Side-chain swaps in a nanobody directed at holo-[acyl-carrier-protein] synthase

The target was holo-[acyl-carrier-protein] synthase from Buchnera aphidicola subsp. Acyrthosiphon pisum.

Target sequence: MSIIGIGIDFVEILRIKNIFLKYGDKFARKILSTEEWKKYILIDDSISFLAKKFVAKEAASKALGTGINHQITFNQLEFYKNKSGKPKLRFLKHALKKSKEIQCKSIHVSISDQKLYAYALVILEN

Starting nanobody, numbered sequentially along the chain: EVQLVESGGGVVQPGGSLRLSCAASGFTISNRIMYWYRQAAGIERELIASISGRGSPIYVDSVKGRFTISRDNSENTMYLQMNSLRAEDTGLYYCTATGAYGEDVSDLDDYHYWGQGTLVTVSS

All structures and outcomes reported here were computed rather than measured, and remain plausible but untested predictions.

(1) The double swap I58T and Y101S gave a poorer predicted binder than the starting design, which remained the baseline. In the binder's CDR2, Ile58 had rested against a hydrophobic patch formed by target Phe20, Leu21 and Ile47, while Tyr101 in CDR3 had only grazed target Lys38. The candidate could not be placed reliably on the target. The smaller, more polar threonine probably suited the patch less well, although loss of the tyrosine may also have contributed.

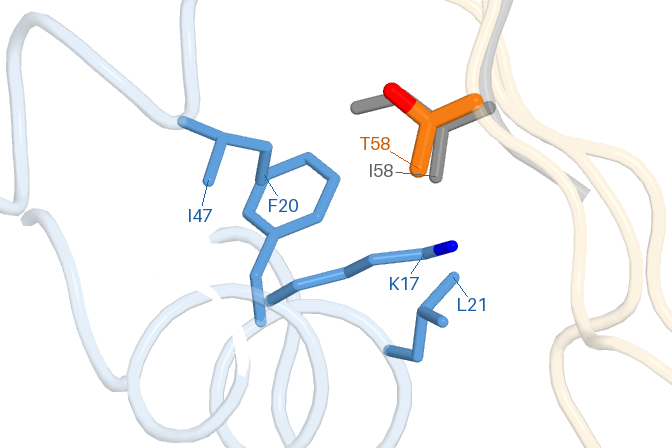
The I58T swap beside target Lys17, Phe20, Leu21 and Ile47, with the old side chain in gray, the new one in orange and target residues in blue. Dashes in these pictures mark polar contacts in a single prediction; only those that persist from model to model count as bonds in the text.

(2) N31I, in CDR1, was predicted to be deleterious. Binder Asn31 had made glancing contact with target Ile41 and Leu42, and with isoleucine in its place the model found no dependable binding arrangement. A hydrophobic side chain might seem suited to these neighbours, so the contacts did not explain the result. One possibility is that the β-branched residue disturbed the shape of the loop.

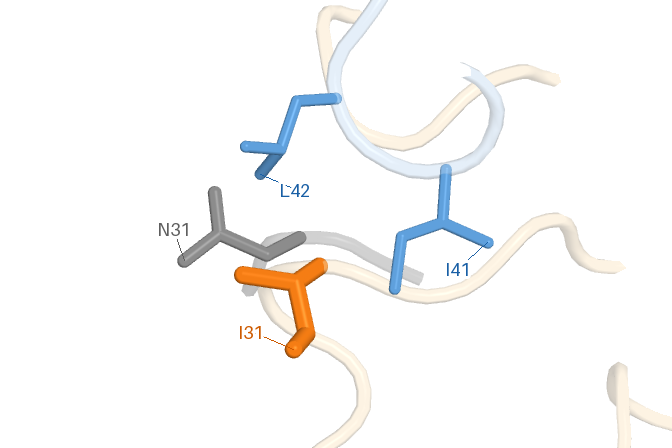
The N31I swap with target Ile41 and Leu42.

(3) With I58V and Y59L together in CDR2, predicted binding was about the same. Binder Val58 kept the contacts of isoleucine with target Phe20, Leu21 and Ile47 and added Lys17. Binder Tyr59 had brushed target Lys17 and Leu21, whereas Leu59 formed a backbone hydrogen bond with Lys17. Among other changes, binder Asp61 gained a salt bridge to that lysine, and binder Ser56 lost its hydrogen bond to target Asp44. The patch appeared to tolerate a smaller nonpolar residue, but the added contacts brought no net benefit, and neither swap was kept.

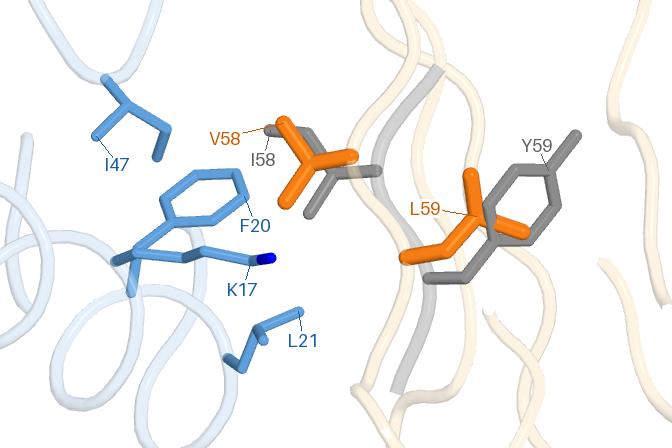
The I58V and Y59L swaps near target Lys17, Phe20, Leu21 and Ile47.

(4) Predicted binding was weaker after the CDR3 swap T98N. Binder Thr98 had lain against target Asp25, which also shared a hydrogen bond with binder Tyr35. The position of the candidate on the target was uncertain, so no contacts could be assigned to the asparagine. Its longer amide side chain may have fitted poorly beside this polar pair.

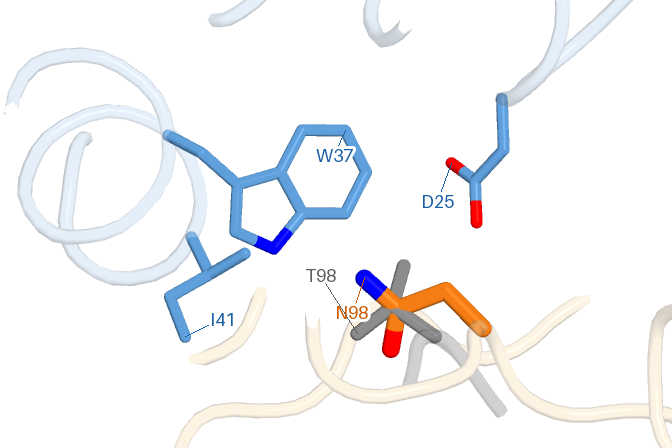
The T98N swap with target Asp25, Trp37 and Ile41.

(5) A candidate carrying S50K and I58W, both in CDR2, was a poorer predicted binder. Binder Ser50 and Ile58 had each contacted target Phe20, and the isoleucine had also reached target Leu21 and Ile47. No reliable complex emerged with the new residues. Both swaps added bulk near the same aromatic ring, and lysine also added a charge. Crowding or burial of that charge was therefore a plausible cause, but the two swaps could not be judged separately.

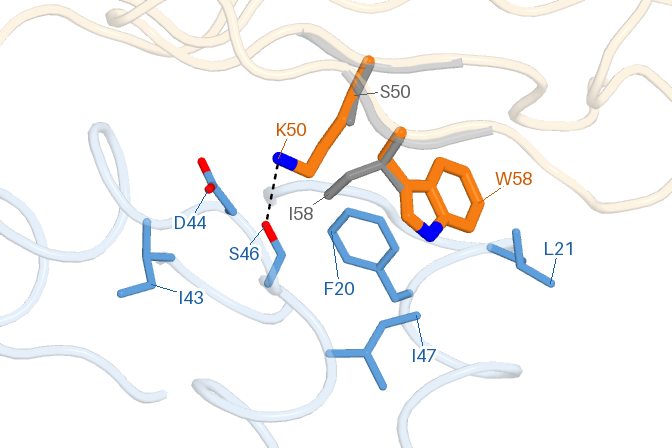
The I58W and S50K swaps, with the old binder laid onto the new pose, near target Phe20, Leu21, Ile43, Asp44, Ser46 and Ile47.

(6) Combining S56R in CDR2 with G99L in CDR3 made predicted binding stronger. Binder Ser56 had offered a hydrogen bond to target Asp44, whereas Arg56 lay along target Asp44 and Asp45 and formed a salt bridge with Asp44. A long, positively charged side chain is a natural partner for this acidic loop. Binder Gly99 had skimmed target Trp37, and Leu99 made only light contact with target Asp25, Trp37 and Ile41. The arginine had the clearer chemical rationale, but either swap could have contributed, and both entered the baseline.

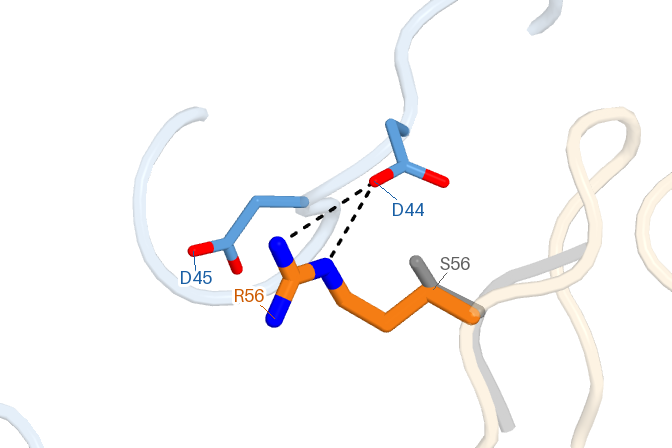
The S56R swap beside target Asp44 and Asp45.

(7) The reversion R56S, paired with T98S, was predicted to be deleterious. Binder position 56 traded its salt bridge to target Asp44 and its contact with Asp45 for a hydrogen bond to Asp44. Binder Thr98 had been hydrogen-bonded to target Asp25 in this baseline, while Ser98 only grazed Asp25, Trp37 and Ile41. Binder Leu99 and Tyr101 gained contacts, but Ser52 lost its hydrogen bond to target Asp44, and Ile58 drew away from target Phe20 and Leu21. This suggested a looser hold by CDR2, and the baseline was retained.

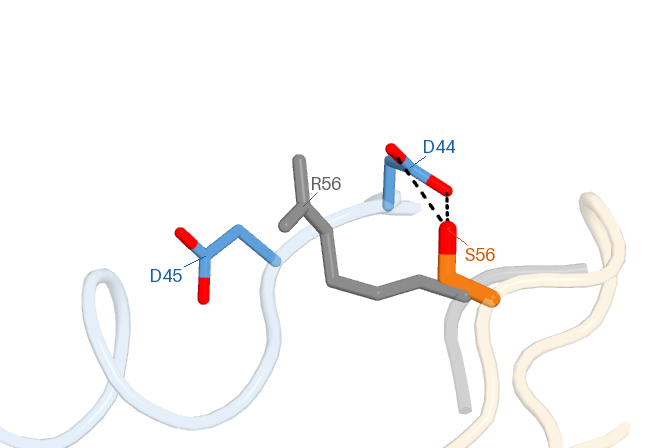
The R56S swap beside target Asp44 and Asp45.

(8) S50M alone yielded a poorer predicted binder. Binder Ser50 had sat against target Phe20, and the methionine candidate had no well-defined placement on the target. Methionine often pairs well with an aromatic ring, but it needs room to do so. Together with the earlier lysine candidate, this result suggested that position 50 had little space for a long side chain, whether charged or not.

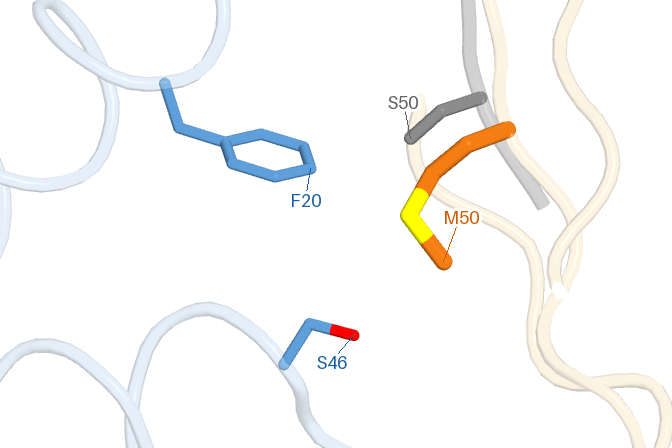
The S50M swap with target Phe20 and Ser46.

(9) The CDR2 swap G55H weakened predicted binding. Binder Gly55 had lightly touched target Asp44, whereas His55 made no consistent contact with the target. New interactions appeared between binder Arg56 and target Asp45, and from binder Tyr59 and Asp61 to target Lys17. However, binder Ser52 lost its hydrogen bond to target Asp44, and binder Ile58 lost contact with target Leu21. Glycine may have allowed a turn geometry that histidine could not easily adopt.

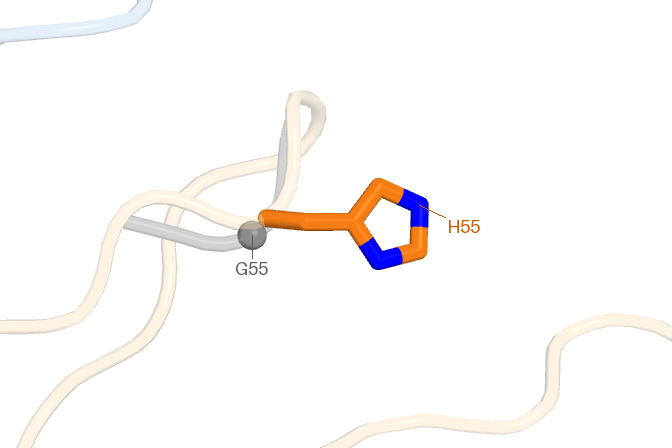
The G55H swap, with no target residue close enough to be drawn.

(10) With G53A, in the same loop, predicted binding was much stronger. Binder Gly53 had made no lasting contact with the target. Ala53 just reached target Ile41 and Leu42, and binder Ile33 in CDR1 gained a contact with Ile41. These changes were modest for so large an effect. The added methyl group may have filled a small gap beside the nonpolar target residues while also restricting the loop to a useful shape. The swap was carried into the baseline.

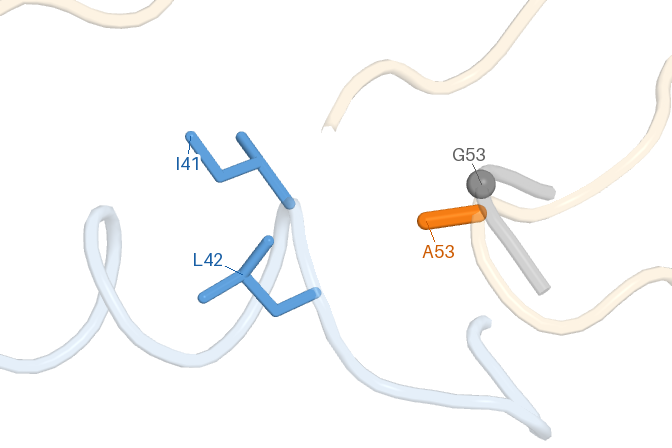
The G53A swap near target Ile41 and Leu42.

(11) R56H in CDR2 and D110E in CDR3 were jointly predicted to be deleterious. Binder His56 still contacted target Asp44, but lacked the salt bridge of arginine and its reach to Asp45. Binder Asp110 had only brushed target Lys26 and Arg29, whereas Glu110 formed a salt bridge with Arg29. Binder Glu103 also gained a backbone hydrogen bond with target Thr34 and a salt bridge with target Lys38. These additions may have failed to offset a shorter, mostly uncharged residue at the acidic loop, although the glutamate swap could have had a cost of its own.

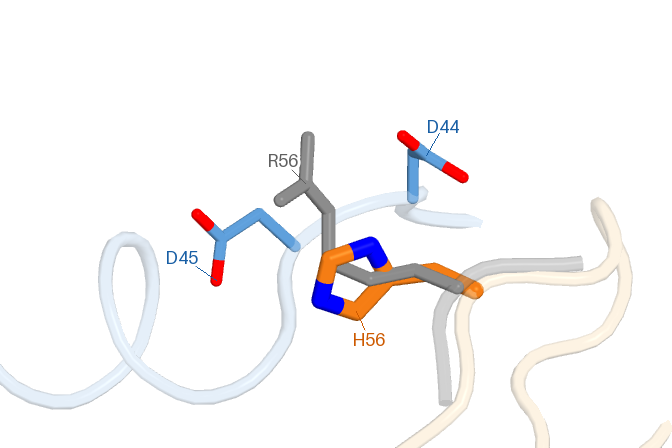
The R56H swap beside target Asp44 and Asp45.

(12) The candidate with Y111H in CDR3 was a better predicted binder. Binder Tyr111 had contacted target Asp25 in the starting design, but had no regular partner on the target in the current baseline. His111 settled against target Arg29. The smaller ring may have been easier to accommodate beside the arginine, whose flat guanidinium group can stack with a neutral histidine. This candidate became the baseline.

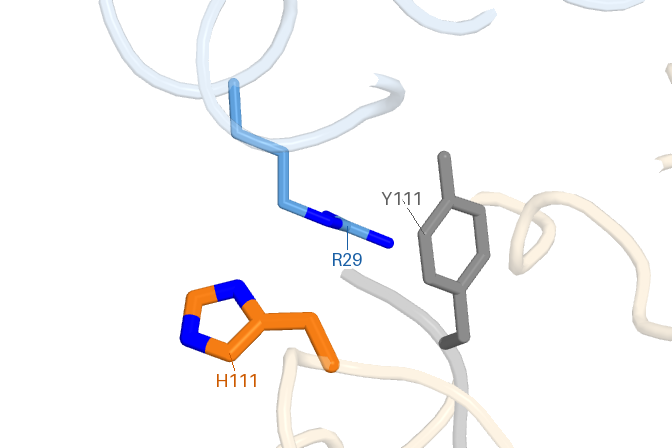
The Y111H swap near target Arg29, with the old binder laid onto the new pose.

(13) T98S, now made on its own, was predicted to be neutral. Binder Thr98 had rested against target Asp25, while Ser98 contacted target Trp37 instead. The position thus seemed to accept either small hydroxyl-bearing residue, in contrast to asparagine. The result also pointed to loss of binder Arg56 as the likelier cause of the decline in candidate 7, although the baselines differed. Threonine was retained.

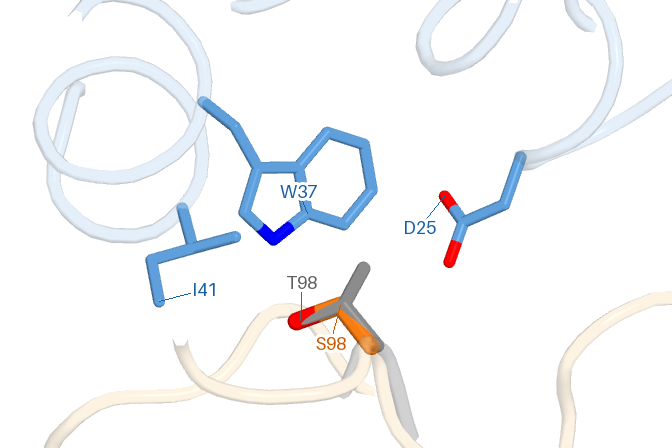
The T98S swap with target Asp25, Trp37 and Ile41.

(14) After R54L in CDR2, predicted binding was much weaker. Both arginine and leucine at this binder position contacted target Asp44, but leucine presented a nonpolar group to the carboxylate. Although no salt bridge had been modelled for binder Arg54, its positive charge probably complemented the acidic loop. The wider interface also shifted, as binder Tyr35, Ala53 and Ile58 lost contacts with target Phe20, Leu42 and Leu21, respectively. New contacts from binder Val105 and Leu108 around target Trp37 and Arg29 apparently did not compensate.

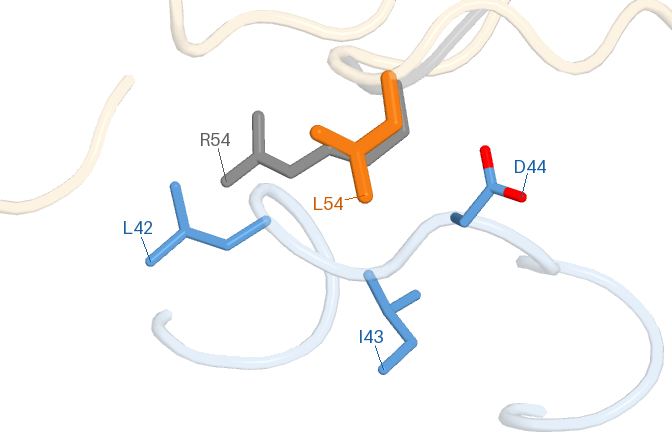
The R54L swap near target Leu42, Ile43 and Asp44.

(15) N31D in CDR1 left predicted binding essentially unchanged. Binder Asn31 had lain against target Leu42 in this baseline, whereas Asp31 only skimmed Ile41 and Leu42. Binder Val105 gained a contact with target Arg29, and framework Leu47 of the binder lost one with target Phe20. Unlike the isoleucine tried earlier, aspartate closely matches asparagine in shape and is also polar, which may explain why it was tolerated. The swap was not kept.

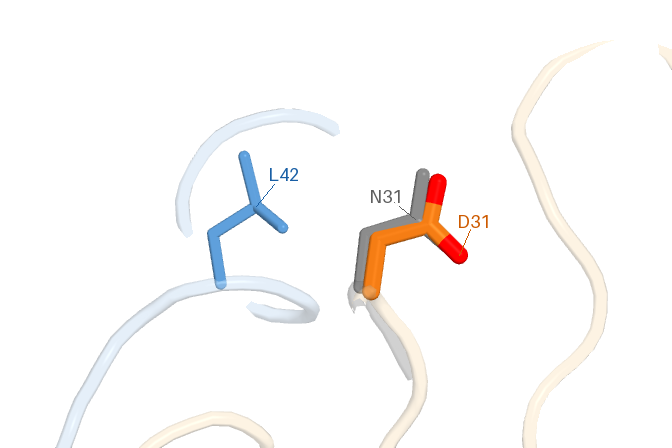
The N31D swap beside target Leu42.

The best design overall was candidate 12, which carried G53A, S56R, G99L and Y111H. It was a far better predicted binder than the starting nanobody, and its interface was modelled with confidence.

Final sequence: EVQLVESGGGVVQPGGSLRLSCAASGFTISNRIMYWYRQAAGIERELIASISARGRPIYVDSVKGRFTISRDNSENTMYLQMNSLRAEDTGLYYCTATLAYGEDVSDLDDHHYWGQGTLVTVSS

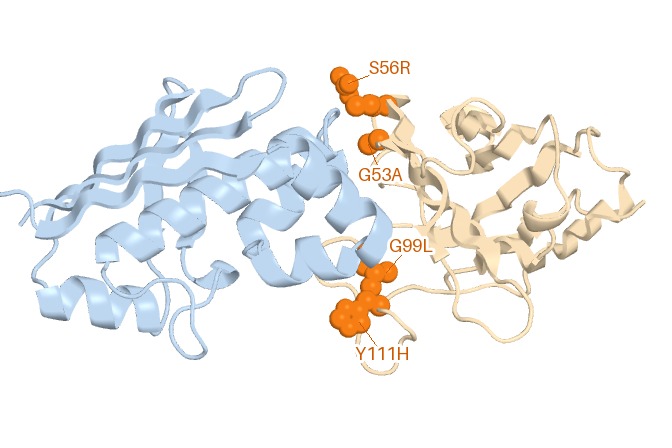
The whole final complex, with the target in pale blue, the binder in pale orange and the side chains that differ from the start as orange spheres.

Taken together, the predictions favored a binder whose CDR2 matched both an acidic loop and a hydrophobic patch on the target. At the loop, target Asp44 and Asp45 were best served by long, positively charged side chains at binder positions 54 and 56, supported by hydrogen bonds from binder Ser52. At the patch, target Phe20, Leu21 and Ile47 suited a medium-sized aliphatic residue at binder position 58, isoleucine or probably valine, alongside binder Leu47, Val60 and a small Ser50. Within CDR2, alanine was strongly preferred to glycine at position 53, beside target Leu42, while glycine was preferred to histidine at position 55.

Elsewhere, the favored design met target Asp25 with a hydrogen bond from binder Tyr35 and a small hydroxyl-bearing residue at position 98. It placed binder Ile33 against target Tyr40 and Ile41, binder His111 against target Arg29, and binder Asp110 in a salt bridge with target Lys26. Binder Leu99 made a backbone hydrogen bond with target Trp37, though its benefit was never isolated, and a small polar residue suited binder position 31. The predictions argued against removing positive charge from binder positions 54 or 56, adding bulk near target Phe20, or introducing isoleucine at binder position 31 or asparagine at 98. Extra contacts elsewhere did not appear to make up for a looser fit of CDR2.